Engineer: This site mixes exposed strands and small greasy patches with loops rich in arginine and aspartate. How does one binder satisfy such different chemistries? The target is a carboxypeptidase regulatory-like domain-containing protein from Planctomycetaceae, and the binder is an 83-residue minibinder.

Target: MKLPHCFSTSILAGCLLLLSGCGGVSDAPTLVVVKGKVTLDGQPLETGNVLFVPIDGKGRADAGPVVKGEYELKCTAGEKRVEITSQVEADKPAADGLPDYKSRIPAKYNRATTLTATVKSSAENTIDFAVTSK

Starting binder: QPPRLADVKEPEIKSVQLIKESENEYDLYVFLKDGGAYFYELINPSGEKPSSSIVAELKVLDDNTVELKDKNGKKYTFKLKKR

This is the structural model for those sequences.
Amino acid sequence: MKLPHCFSTSILAGCLLLLSGCGGVSDAPTLVVVKGKVTLDGQPLETGNVLFVPIDGKGRADAGPVVKGEYELKCTAGEKRVEITSQVEADKPAADGLPDYKSRIPAKYNRATTLTATVKSSAENTIDFAVTSK
Amino acid sequence: QPPRLADVKEPEIKSVQLIKESENEYDLYVFLKDGGAYFYELINPSGEKPSSSIVAELKVLDDNTVELKDKNGKKYTFKLKKR
């Protein structure tokens, strides 16, 4: 008399291997160009950085500098959270006498960003951002 | 998700940006030569307070500790912020 019931239904061992196989996709990501303009309070952002961070948290962020209100970067296609950072030298030095820097961009556009973008795999990606200092 | 600090390869770094978040808390952006980026939340527990200046050099000391060197050669030690 075999053990009760159908515990060949302990098929779960096989399922573990199948789940591991889900990650068998290529590690060579296809990168597409994204470019656009960034304004702060209606004016071109002179210097800064734009980061495209995968919404699903998988993979690395990709970034590009903002120069005279324009940016360009390469990233994978998909949905992104977008971070924008910019610093300028503060008028008052730090306590140790070295230059101090202040962020021009509020946290709602970087570490607490609500900005998103959809990057298309087979089209031109021109994506502009208009941020405010307040 | 950024890699563990011990896996960061210093020669692949293009530049870093350090942004002061509060008295002892900092955001570190690491920009790579190939266009990638990493983000880390750091604390400076030992009392010396750097400016939020653009860092000249970054050196990984261990999996939760980095040393940042400013353009005047002054060094600051930061640790990963615990959640």

Analyst: Every structure and outcome here is a model's prediction, plausible but unverified. Residues belong to the binder unless I assign them to the target.

Engineer: Is binding better after I19->R, or not?

Analyst: Not. It's predicted to be far worse. I19, on the first strand, rests against target T85. With arginine the model finds no convincing placement for the binder, perhaps because a long, charged chain cannot replace that compact contact.

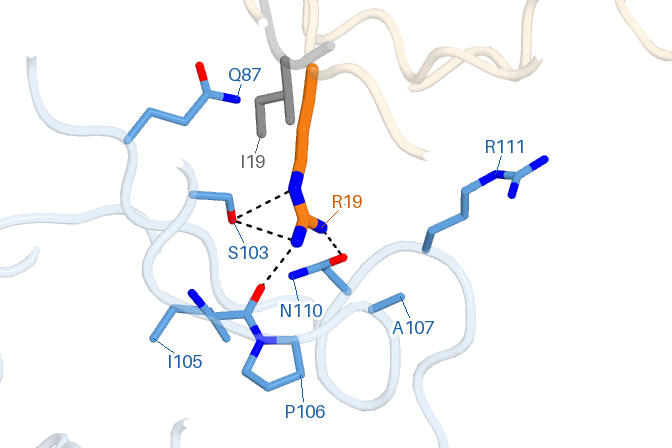
I19->R near target Q87, S103 and R111, with the old side chain gray, the new one orange and target residues blue. In every panel, a dashed line is a polar contact in that particular model; the text follows the consensus of the predictions, so the two can differ.

Engineer: Is A37->I an upgrade?

Analyst: No, a large predicted downgrade. A37, on the third strand, nestles against target L51 and A61 and pairs backbones with A61. The variant has no reliable docking arrangement, suggesting too little room for a branched side chain.

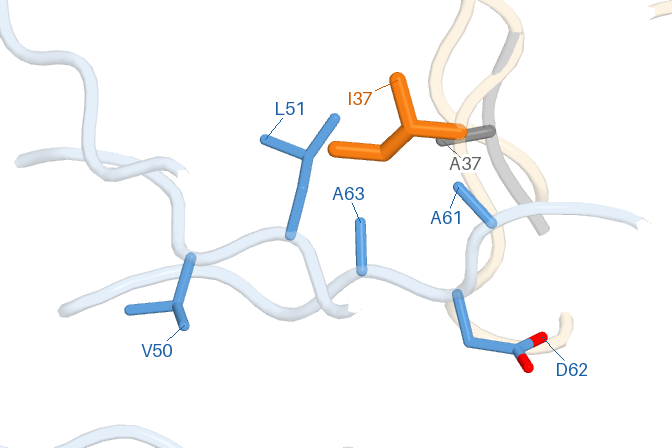
A37->I laid onto the template's pose, beside target L51, A61 and A63.

Engineer: Is binding worse or better with I19->H plus S53->I?

Analyst: Much worse, as modelled. H19 keeps the contact with target T85 and hydrogen-bonds to target Q87, but Q17 and L18 lose their bonds to those residues. Loop residue 53 also leaves target Y101. Either change could be responsible.

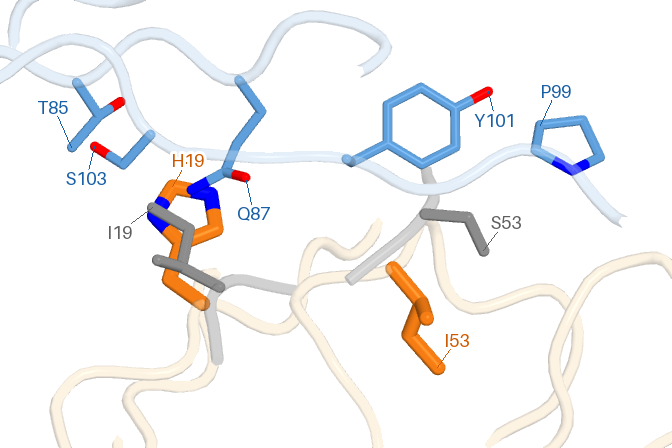
I19->H and S53->I with target T85, Q87 and Y101.

Engineer: Is the E41->Q variant a stronger or weaker binder than the template?

Analyst: Stronger, by prediction, so it becomes the template. E41, on the third strand, has no lasting target contact. Q41 only grazes target R111, while I54 gains packing against target Y101. Shedding a negative charge may help, but the contacts don't clearly explain the gain.

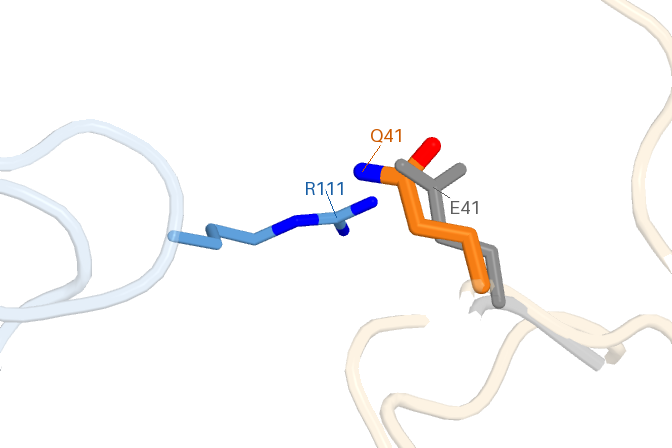
E41->Q beside target R111.

Engineer: Should Q17->T be avoided?

Analyst: Not necessarily; it's predicted to be neutral. The shorter threonine gives up a first-strand hydrogen bond to target T85 and only skims target Q87, and I54 leaves target Y101. Those contacts seem dispensable. The template stays.

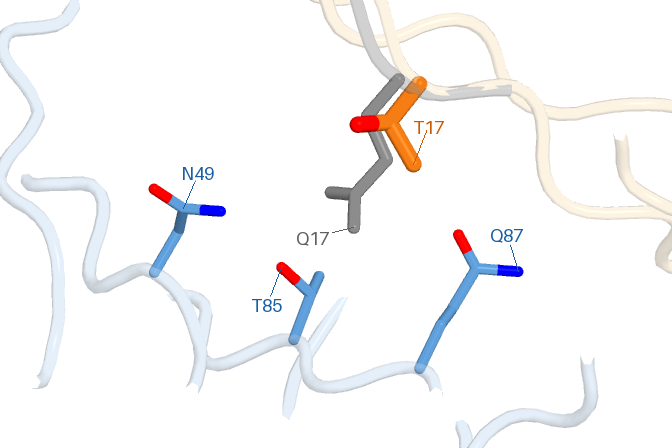
Q17->T with target N49, T85 and Q87.

Engineer: Should G36->L with Q41->R be considered a gain-of-binding variant?

Analyst: No, it loses a lot of predicted binding. G36, on the third strand, lies lightly along target R60 to D62, whereas leucine reaches target L31 and K74. R41 forms a salt bridge with target E83 but puts its positive charge beside target R111. The binder shifts, pulling I19 off target T85 and D27 off target R111. Bulk or repulsion could be the cause.

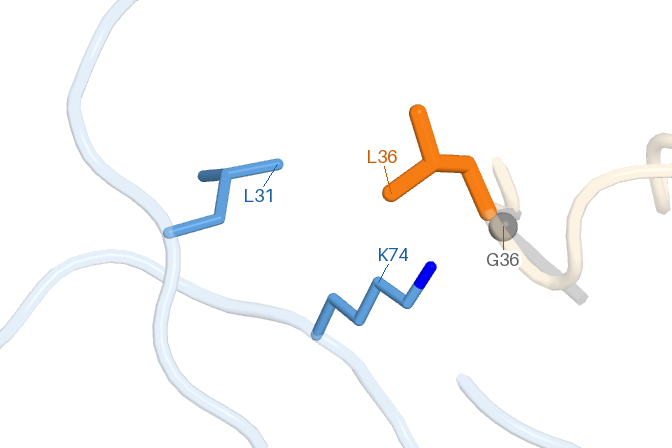
G36->L with target L31 and K74, the old binder laid onto the new pose.

Engineer: Is binding better after G35->I?

Analyst: Not better; essentially unchanged in the model. G35 pairs backbones with target A63, while isoleucine instead leans on target L31 and R60. E25 gains a salt bridge to target R111, and D34 loses one to target R60. The exchanges appear to cancel, and the template stands.

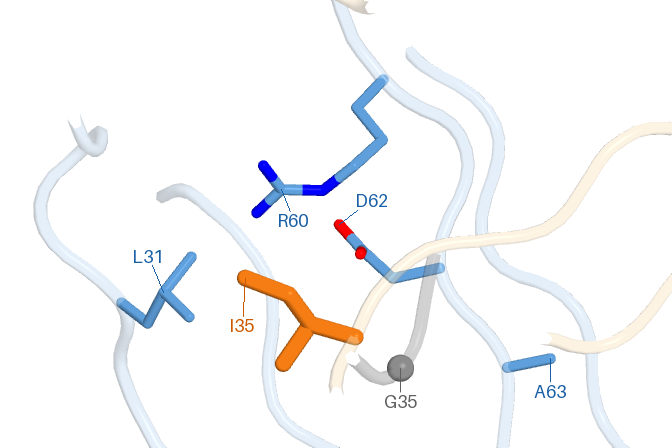
G35->I among target L31, R60 and A63.

Engineer: Is Y26->F with Q41->E an upgrade?

Analyst: No, a predicted downgrade. Neither ring at position 26, on the second strand, holds onto the target, and E41 loses glutamine's faint touch on target R111. Undoing the earlier gain is the likely cause, though F26 may contribute.

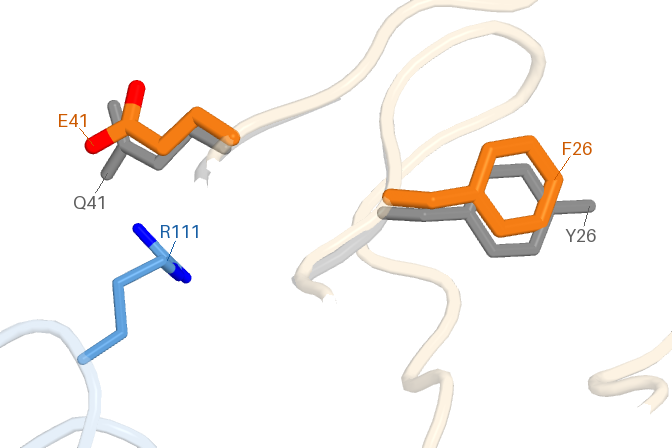
Q41->E and Y26->F with target R111.

Engineer: Is binding worse or better with E21->Q and G36->D?

Analyst: Worse, the model says. On the first strand, Q21 trades a salt bridge with target R111 for a hydrogen bond to target N110. D36 pairs with target K74, but the binder moves: Y29 loses its hydrogen bond to target E83, and D27 approaches that same acid, which should repel it.

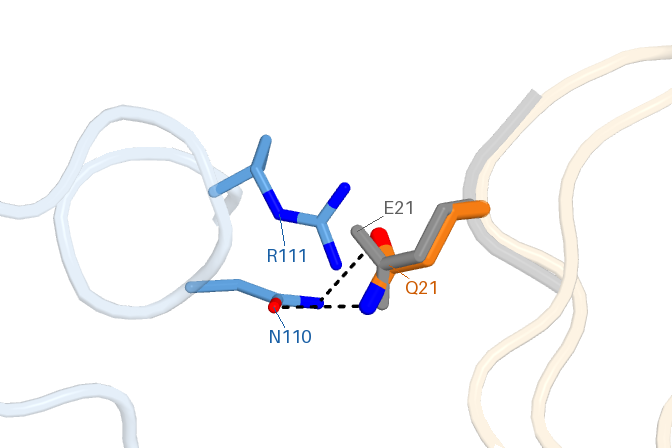
E21->Q with target N110 and R111, the old binder laid onto the new pose.

Engineer: Is E21->Q alone stronger or weaker than the template?

Analyst: Neither; it's predicted to be about on par, so it isn't kept. Glutamine still lies against target R111 without the salt bridge. That points to G36->D, alone or in combination, as the previous trial's problem. Both replacements of G36 accompany a displaced binder, so glycine probably suits that spot.

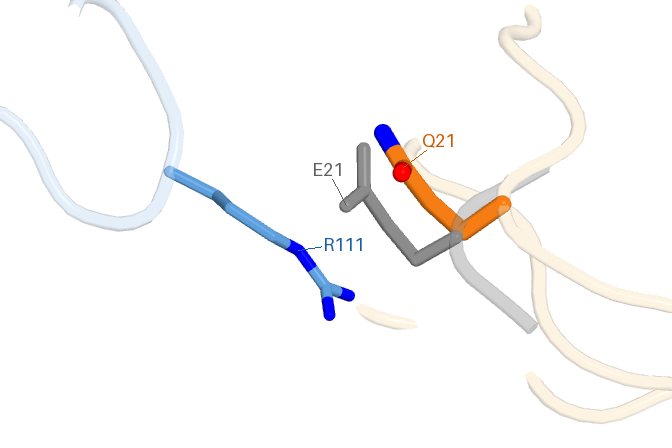
E21->Q against target R111.

Engineer: Should S52->G with D70->K be avoided?

Analyst: No, the pair boosts predicted binding and becomes the template. Loop residue 52 gives up packing on target Y101 and just brushes target D100. On the fifth strand, D70 has no steady partner, while K70 forms a salt bridge with target D96 and lies against target L98. F39 also settles onto target V53 and A61. Lysine plausibly suits this acidic loop, but the two changes aren't separated.

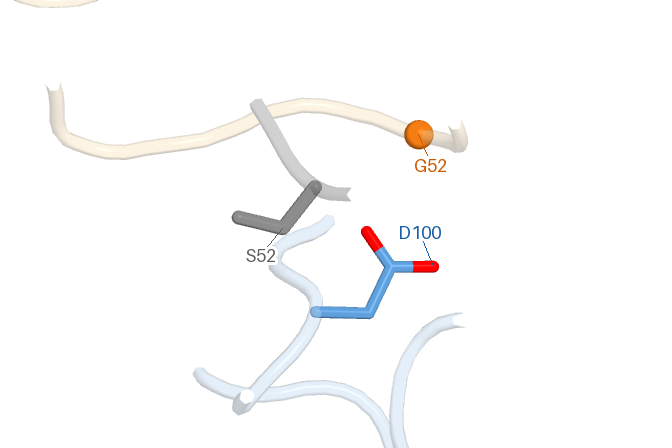
S52->G near target D100, the old binder laid onto the new pose.

Engineer: Is L18->M with R83->F a gain-of-binding variant?

Analyst: No, it loses binding in the prediction. Position 18, on the first strand, hardly reaches target Q87 either way. The terminal R83 makes a salt bridge with target E83 and lies against target R111, and phenylalanine does neither. That loss is the likelier cause, though unproven.

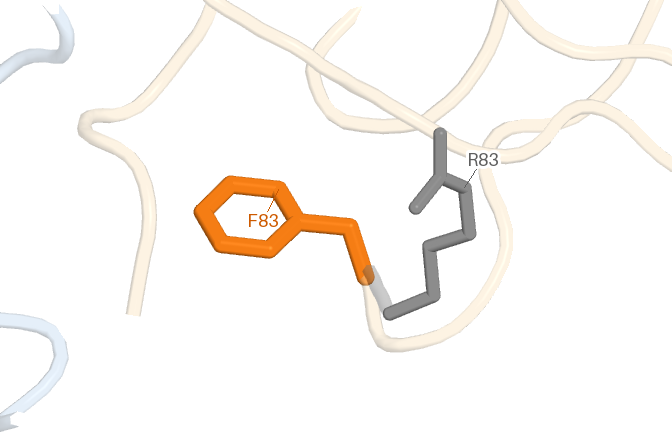
R83->F with the old binder laid onto the new pose, and no target residue close enough to draw.

Engineer: Is binding better after P2->A, or not?

Analyst: Not better; the prediction is about the same. Both residues, near the start of the chain, only skim target G57 and G59, so little seems at stake. The template keeps proline.

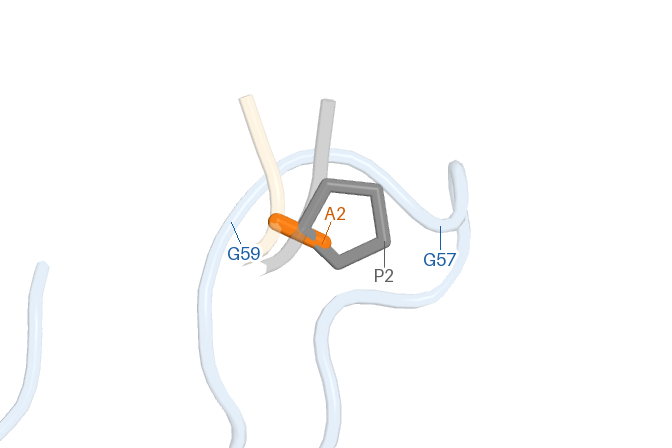
P2->A near target G57 and G59.

Engineer: Is S53->G an upgrade?

Analyst: Yes, a predicted upgrade, and it's carried forward. Serine packs against target Y101 and bonds through its backbone to target D100, while glycine only grazes target Q87 and Y101. The gains lie elsewhere: K20 forms a salt bridge with target D100 and pairs backbones with target S103, and the S51 backbone bonds to target D96. A more flexible loop may allow this fit, even though E21 and K70 lose their salt bridges.

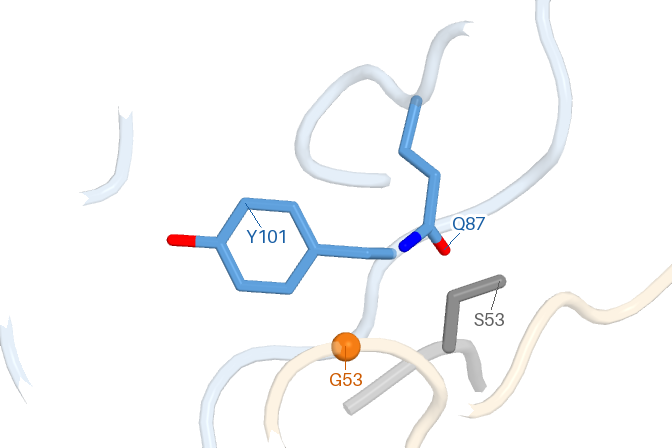
S53->G with target Q87 and Y101, the old binder laid onto the new pose.

Engineer: Is binding worse or better with E10->L and G35->Q?

Analyst: Neither; as computed, it's unchanged. Loop position 10 stays clear of the target. Q35 retains the backbone pairing with target A63 and adds a hydrogen bond to the backbone of target K74. Position 35 again seems to have room for a side chain, and the template holds.

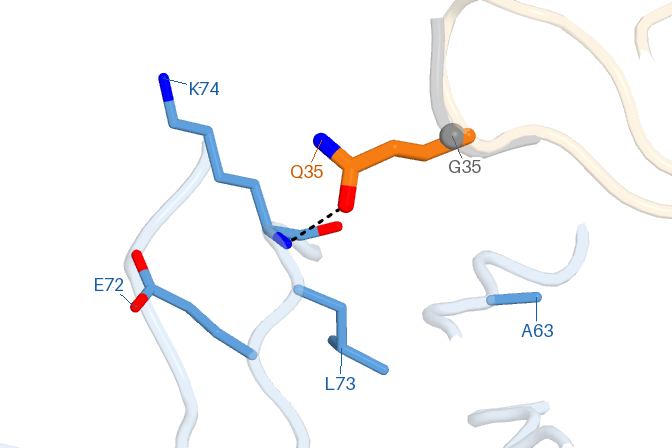
G35->Q with target A63 and K74.

Engineer: Is F31->Q stronger or weaker than the template?

Analyst: Weaker, by prediction. The second-strand ring covers target N49, L51 and A63, whereas glutamine scarcely reaches N49. Y29 and I19 also come off target T85. A flexible amide probably cannot replace that broad nonpolar contact.

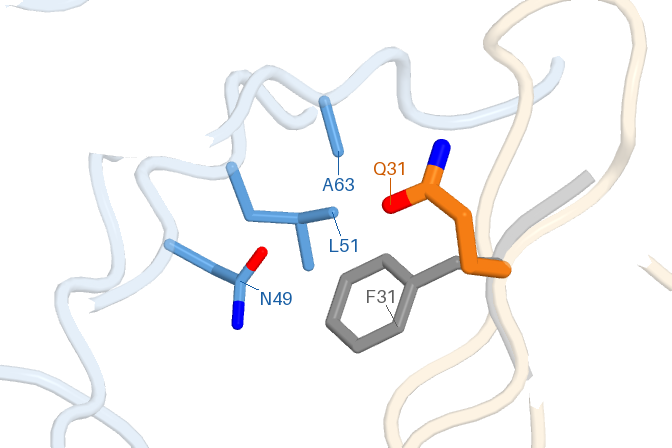
F31->Q with target N49, L51 and A63.

Engineer: Which design is best overall?

Analyst: The one carrying E41->Q, S52->G, S53->G and D70->K. It is predicted to bind far better than the start, with a confidently modelled interface.

Final binder: QPPRLADVKEPEIKSVQLIKESENEYDLYVFLKDGGAYFYQLINPSGEKPSGGIVAELKVLDDNTVELKKKNGKKYTFKLKKR

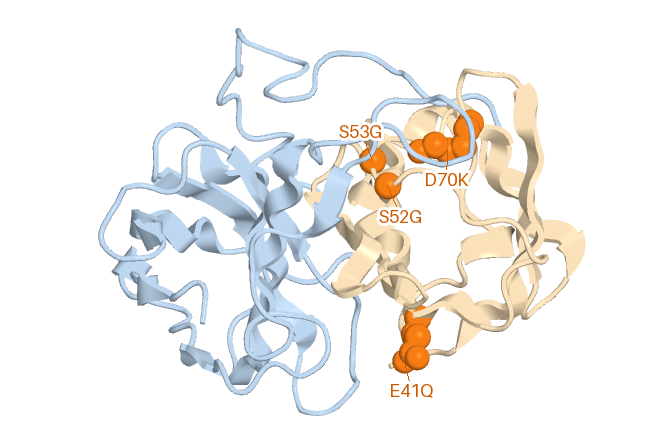
The final complex, target pale blue and binder pale orange, with side chains that differ from the start as orange spheres.

Engineer: So what does this target want from a binder?

Analyst: The predictions favor nonpolar cover for its strands: I19 on target T85, the Y29 and F31 rings around target L51, and F39 on target V53. They favor backbone pairing with target A61 and A63, with small residues at 36 and 37, while 35 is permissive.

Around that core, opposite charges meet: E25 and D27 with target R111, D34 with target R60, K20 with target D100, and R83 with target E83. Neutral glutamine is preferred at 41. Beside the target's D96 to Y101 stretch, the model favors glycine at 53 and the combination of G52 and K70.

It argues against bulk at 37, arginine at 19 and glutamine at 31, and more tentatively against replacing G36 or R83 or putting a charge at 41. A new salt bridge appears to be worth little if the binder's strands slip out of place.